# Mutating a nanobody against adenylate kinase isoenzyme 5-like

A loop glutamine marks this site on adenylate kinase isoenzyme 5-like, from Amniota: all three binding loops (CDRs) of the starting nanobody touch it. Every structure and change in binding described here is computed rather than measured.

Target sequence: MVDTGETFDTGSDYEDQGDDQFNVFGEDTVGGFMEDLRKYKIIFMIGGPGSGKGTQCRKLVEKYGLTHLSTGELLRRELASGSERSKVISDVMDRGDPAPSGIILELLREAMVASLSNTQGFLIDGYPREVKQGEEFGRRIGGPHLVICMDCSADTMTNRLLRRSQSGPGADDTPKAIAKRLEAYYRVSIPVIAYYEPKTRLHKINAEGTPEEVFLQLCAAMDSIF

Starting nanobody: QVQLVESGGGVVQPGRSLRLSCAASGSNFGRYIMGWYRQAPGKQRELVASIRKFPDITNYADSVKGRFTISRDNSKNTMYLQMNSLKPEDTAVYYCYAKEPGGSVGYPRPEKIYWGQGTQVTVSS

The two are predicted to dock like this:
Amino acid sequence: MVDTGETFDTGSDYEDQGDDQFNVFGEDTVGGFMEDLRKYKIIFMIGGPGSGKGTQCRKLVEKYGLTHLSTGELLRRELASGSERSKVISDVMDRGDPAPSGIILELLREAMVASLSNTQGFLIDGYPREVKQGEEFGRRIGGPHLVICMDCSADTMTNRLLRRSQSGPGADDTPKAIAKRLEAYYRVSIPVIAYYEPKTRLHKINAEGTPEEVFLQLCAAMDSIF
Amino acid sequence: QVQLVESGGGVVQPGRSLRLSCAASGSNFGRYIMGWYRQAPGKQRELVASIRKFPDITNYADSVKGRFTISRDNSKNTMYLQMNSLKPEDTAVYYCYAKEPGGSVGYPRPEKIYWGQGTQVTVSS
Repeated sequence: MVDTGETFDTGSDYEDQGDDQFNVFGEDTVGGFMEDLRKYKIIFMIGGPGSGKGTQCRKLVEKYGLTHLSTGELLRRELASGSERSKVISDVMDRGDPAPSGIILELLREAMVASLSNTQGFLIDGYPREVKQGEEFGRRIGGPHLVICMDCSADTMTNRLLRRSQSGPGADDTPKAIAKRLEAYYRVSIPVIAYYEPKTRLHKINAEGTPEEVFLQLCAAMDSIF
Repeated sequence: QVQLVESGGGVVQPGRSLRLSCAASGSNFGRYIMGWYRQAPGKQRELVASIRKFPDITNYADSVKGRFTISRDNSKNTMYLQMNSLKPEDTAVYYCYAKEPGGSVGYPRPEKIYWGQGTQVTVSS
């Protein structure tokens, strides 16, 4: 059962990247990688808590060979790294403020560049959280080529979140907390969707069905650009 | 889960051409990044050329640029390496490979690379 064709070179495909902030601030490096990144399809995934977004992202990665980039995960990893940037992020987030947009874009770009040799495209989740971020992403990187909106009712998302909280102690998904998370989601997503709808291919996916029914709709949307 | 079988190797004189083929079996042929490595006696495997469908990109080692051309025919699940103007230093075992692309940052998974059995190319007078 062992795959004997696995690598003869034990070199890690994950490399600890140096903390070279001059490359992040330099325009020449961005310019070179801008051309390379522009060859790749970039998909934004928009969906509320409890919409099934995480499940669908995993399925899309498996089927289309995409690199899934979650801004929440990128921030969490940066915070754990102890970098100078992590201290800035920690200070801002300790105050209850959102992480700086410039840092989030840096993290996205760095992760995209690191993946170029091993990806068929990018599935970006948790970004943008405001129209200005989307404008800056388009200017600095390009795309998106597709925006997917996981569309389901607040009731469906609430019920899915309540079921999830019953399966784990200490979950923060009380009914009041859920309502607050949904309100925040709509506040962020409505202007972003309105911004992209006239500018790019945008698909509203009915996320009420089973994971398999939802995935079929997603495949149809993906096949429009792959 | 994909199996790869190379063919088309042989012994040729310098300046001549060969065409290698790599037939793939298994599901989802189009998702893989594919290409050729070669290994000369006593040397490590080195990348010769790679091709992917999305984006439609080919890459070549400097030592073969302008002489070798990689292509794929997805309807036949087959990849090709056209090798022109062959030199003695091109002598090696040529392996086709397929690599699973993608993943989630923060959730590392082992890189999966599938290899063919190799086909010998010998360039000598």

Numbering is sequential along each chain, with no antibody scheme, and that glutamine is target Q120. Each design mutates the best binder so far, called the working design.

## Design 1: F54Y

Summary for F54Y: a neutral change in predicted binding. In CDR2, F54 rests against target Q120 and F226. Tyrosine keeps both contacts and adds a backbone hydrogen bond to Q120, while the pose shifts and binder R31 loses its salt bridge to target E62. The starting nanobody remains the working design.

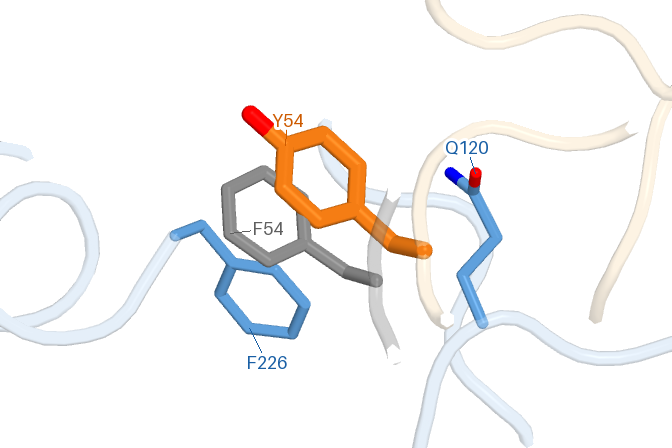
F54Y beside target Q120 and F226, with the old side chain gray, the new one orange and target residues blue. These views use one predicted model apiece and draw its polar contacts as dashes; a bond that most other predictions lack is treated as absent in the text.

## Design 2: G30N

Carrying G30N, the binder is predicted to form a far stronger interaction than the working design does. G30 in CDR1 only grazes target Q120, whereas N30 makes a backbone hydrogen bond to it. Binder Y107 also settles against target E73, and R31 again loses its salt bridge. Asparagine is less flexible than glycine and may steady the loop against Q120. G30N is kept.

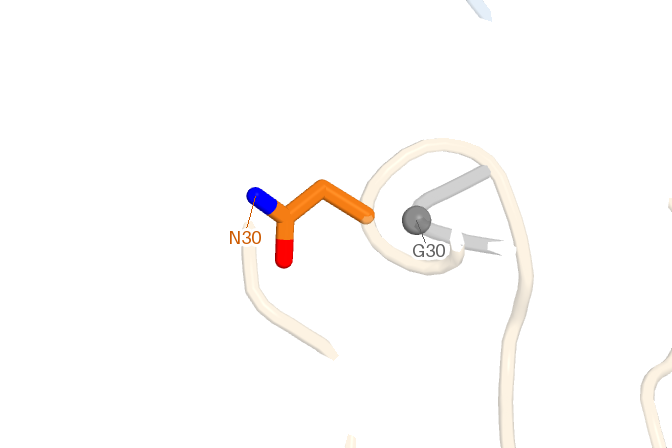
G30N, with no target residue near enough to be drawn.

## Design 3: Y107F

Should Y107F be made, recognition of the target is expected to continue essentially unaltered. Either ring at this CDR3 position lies against target E73, although the pose shifts, so the hydroxyl seems to add little. Tyrosine stays.

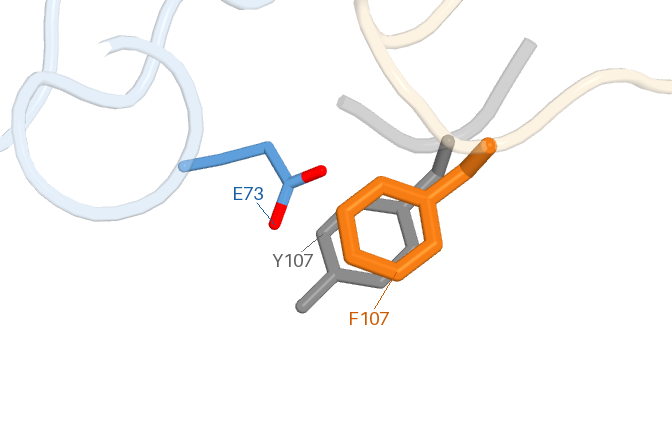
Y107F beside target E73, with the old binder laid onto the new pose.

## Design 4: R31E

Here's my read on R31E: probably a large loss in predicted affinity. R31 in CDR1 hydrogen-bonds to the backbone of target E62 and K63, and through its own backbone to Q120. With glutamate, no reliable pose emerges. Repulsion from the acidic E62 is a plausible cause, and the mutation is dropped.

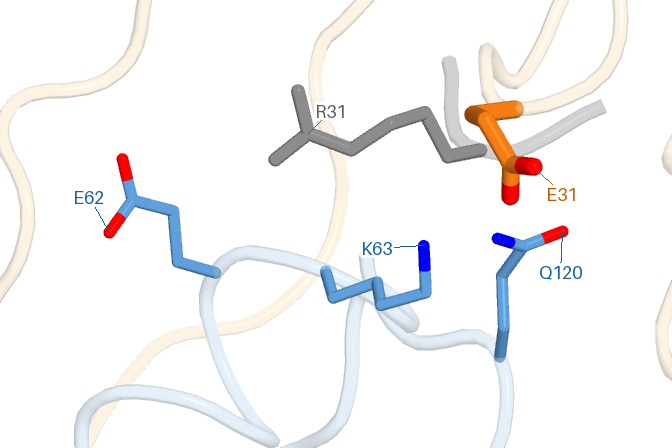
R31E with target E62, K63 and Q120.

## Design 5: F54Y/P101G/G106S

Bearing F54Y/P101G/G106S, the binder is predicted to bind more strongly. Y54 keeps its predecessor's contacts, adding packing against target Y64 and a backbone hydrogen bond to Q120. In CDR3, P101 sits against target G65, T119 and Q120, while G101 merely brushes G65 and N118. Position 106 makes only glancing contact either way.

The pose shifts: binder N28 and R31 gain contacts with target E62, and framework L47 with target T29, while binder R52, P55 and Y107 give up some packing. No single mutation can take the credit, and all three carry forward.

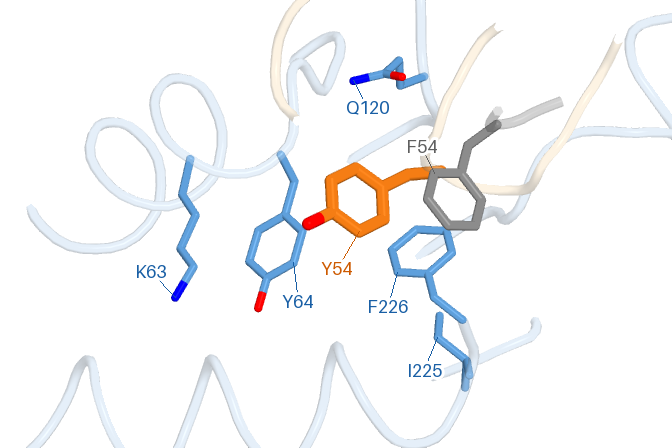
F54Y among target K63, Y64, Q120, I225 and F226.

## Design 6: P108N

Summary for P108N: a predicted setback. P108 in CDR3 hardly reaches target R77, and asparagine finds no lasting partner. Elsewhere, binder L47 leaves target T29 and binder N59 loses its hydrogen bond to target D28. Proline's ring restricts the backbone, so its value may lie in shaping the loop. P108 stays.

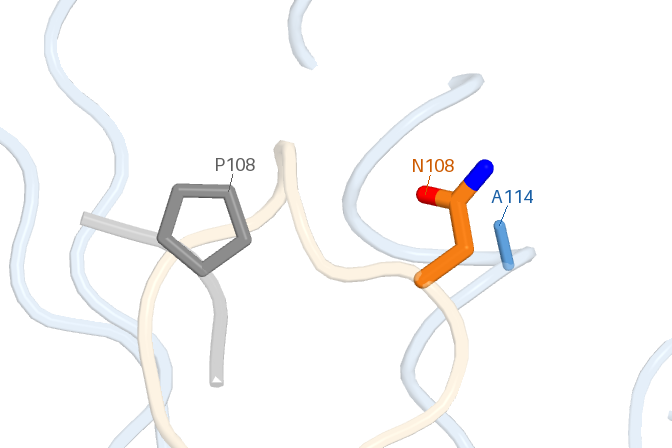
P108N near target A114, with the old binder laid onto the new pose.

## Design 7: N28Y/Y54H/N59Q

Carrying N28Y/Y54H/N59Q, the binder forms a far weaker modelled interaction than the working design. In CDR1, position 28 trades a hydrogen bond to the backbone of target E62 for packing against K63. In CDR2, position 54 lets go of target Y64, Q120 and F226, and position 59 of target D28 and F33. The pose shifts too. The CDR2 losses look costly, but the three effects cannot be separated, and none of the mutations is kept.

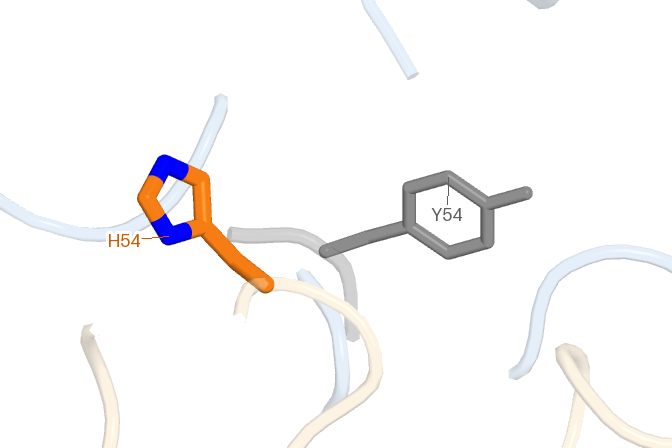
Y54H, with the old binder laid onto the new pose and no target residue near enough to be drawn.

## Design 8: S50R/R52K/S104E

Should S50R/R52K/S104E be made, recognition of the target is expected to improve. In CDR2, S50 hydrogen-bonds to target D28, whereas the longer, positive R50 forms salt bridges with D28 and E35 and leans on F33. K52 moves its position's salt bridge from D28 to E35, retaining hydrogen bonds to target Y40 and the backbone of L116 and T119. In CDR3, E104 engages target H68 much as serine does.

Among other changes, binder Y107 gains packing and a hydrogen bond with target E73, while binder N59 loses its bond to D28. Better pairing with the acidic patch is a reasonable explanation, though no mutation is tested alone. All three join the working design.

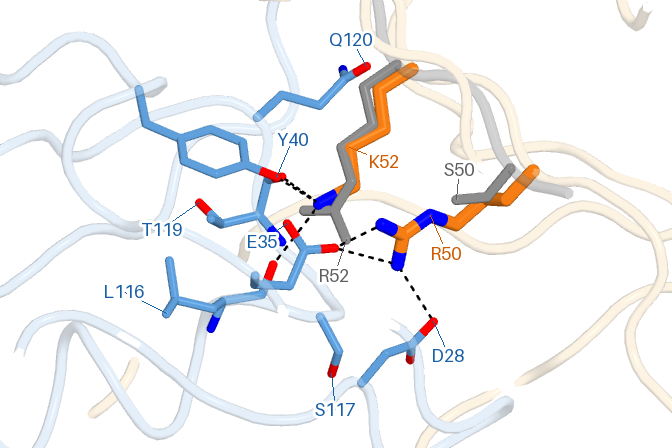
S50R and R52K with target residues including D28, E35, Y40, L116 and T119.

## Design 9: R31F/P55M/E104G

My read on R31F/P55M/E104G: probably a large loss in computed affinity. F31 packs against target K63 and Y64 instead of E62. In CDR2, M55 extends proline's contact with target Y40 to K41, Q120 and F226. G104 all but loses target H68.

Binder N30 and V105 also lose their backbone hydrogen bonds to target Q120 and H68, respectively, and K52 its salt bridge. The new contacts apparently cannot compensate, though no one mutation can be blamed. The set is dropped.

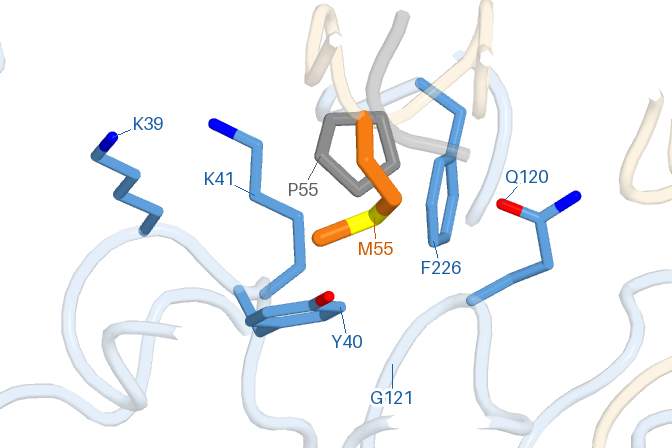
P55M with target residues including Y40, K41, Q120 and F226.

## Design 10: G103E

Bearing G103E, the binder is predicted to bind far less strongly. Both residues pair their CDR3 backbone with that of target L66 and H68, but binder Y107 loses its hold on target E73. The local contacts do not explain so large a drop; perhaps this close backbone pairing leaves little room for a charged side chain. Glycine stays.

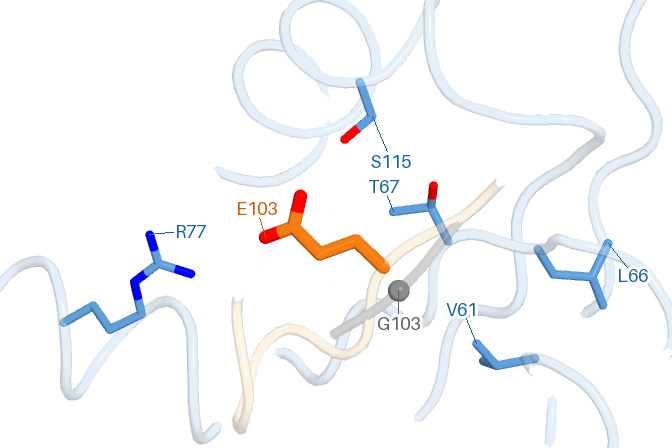
G103E among target V61, L66, T67, R77 and S115.

## Design 11: Y107F

Summary for Y107F in the current working design: a neutral change, as modelled. This time the hydroxyl hydrogen-bonds to target E73. Phenylalanine gives up that bond but keeps the packing, and binder I33 gains contact with target T119. The bond appears dispensable, but with nothing gained overall, tyrosine remains.

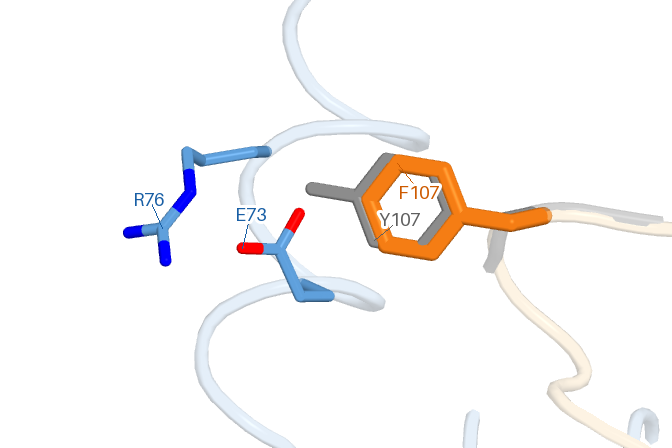
Y107F beside target E73 and R76.

## Design 12: E111Q

Carrying E111Q, the binder forms a predicted interaction that roughly matches the working design's. E111 in CDR3 skims target N118, while Q111 packs against it, and binder I33 again meets target T119. Neither the charge nor the added packing seems decisive, and E111 stays.

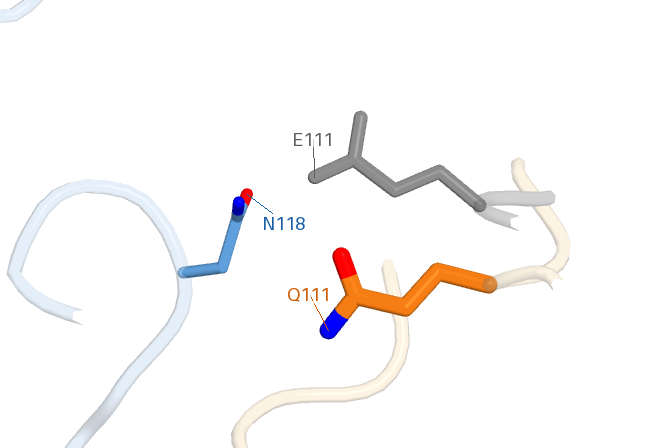
E111Q beside target N118.

## Design 13: R31Y

Should R31Y be made, recognition of the target is expected to deteriorate sharply. Tyrosine preserves the packing against target E62 and the backbone hydrogen bond to Q120, and even reaches G65, so the contacts leave the loss unexplained. Arginine's positive charge may matter near E62 even without a salt bridge, which would also fit the glutamate and phenylalanine results. R31 is retained.

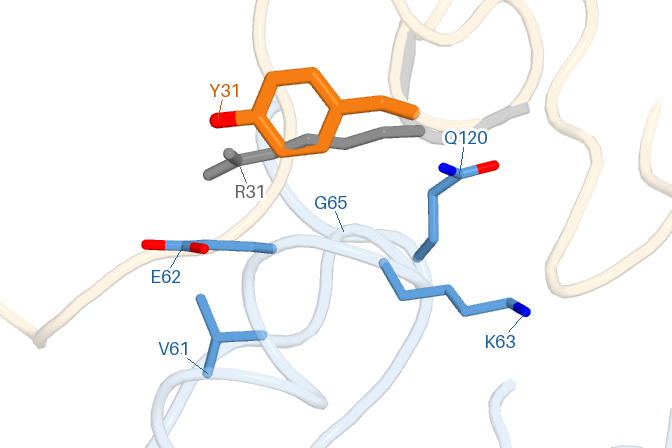
R31Y among target V61, E62, K63, G65 and Q120.

## Design 14: E104N

Here's my read on E104N: probably no real difference in predicted affinity. Asparagine keeps the hydrogen bond to target H68 without the packing, and binder R31 gains a hydrogen bond to the backbone of target E62. A polar side chain, charged or not, seems sufficient at 104. The working design is unchanged.

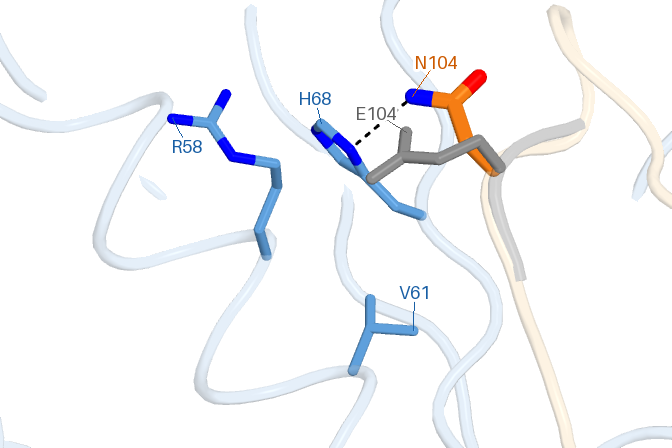
E104N with target R58, V61 and H68.

## The final design: G30N/S50R/R52K/F54Y/P101G/S104E/G106S

Design 8 is the best overall, with a confidently modelled interface and far stronger predicted binding than the start.

Final sequence: QVQLVESGGGVVQPGRSLRLSCAASGSNFNRYIMGWYRQAPGKQRELVARIKKYPDITNYADSVKGRFTISRDNSKNTMYLQMNSLKPEDTAVYYCYAKEGGGEVSYPRPEKIYWGQGTQVTVSS

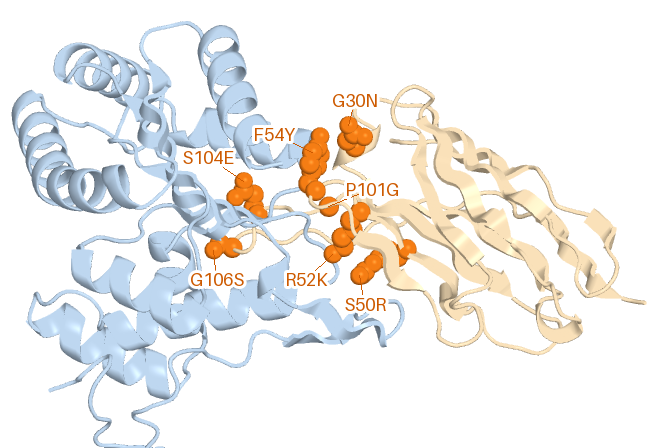
The final complex, with the target pale blue, the binder pale orange and side chains that differ from the start as orange spheres.

## What this target wants

The predictions favor backbone hydrogen bonds to target Q120 from binder positions 30, 31, 53 and 54. Asparagine at 30 is the one gain traced to a single mutation. In CDR2, they favor positive side chains at 50 and 52 facing target D28 and E35, and a tyrosine or phenylalanine at 54 against target F226, although the evidence for the charges comes from combined mutations.

In CDR3, they favor glycine at 103 for backbone pairing with target L66 and H68, a hydrogen-bonding side chain at 104, and proline at 108. Position 107 accepts tyrosine or phenylalanine, and 111 glutamate or glutamine. They argue against acidic or aromatic replacements for R31, glutamate at 103, and combinations that add packing at the expense of established polar contacts.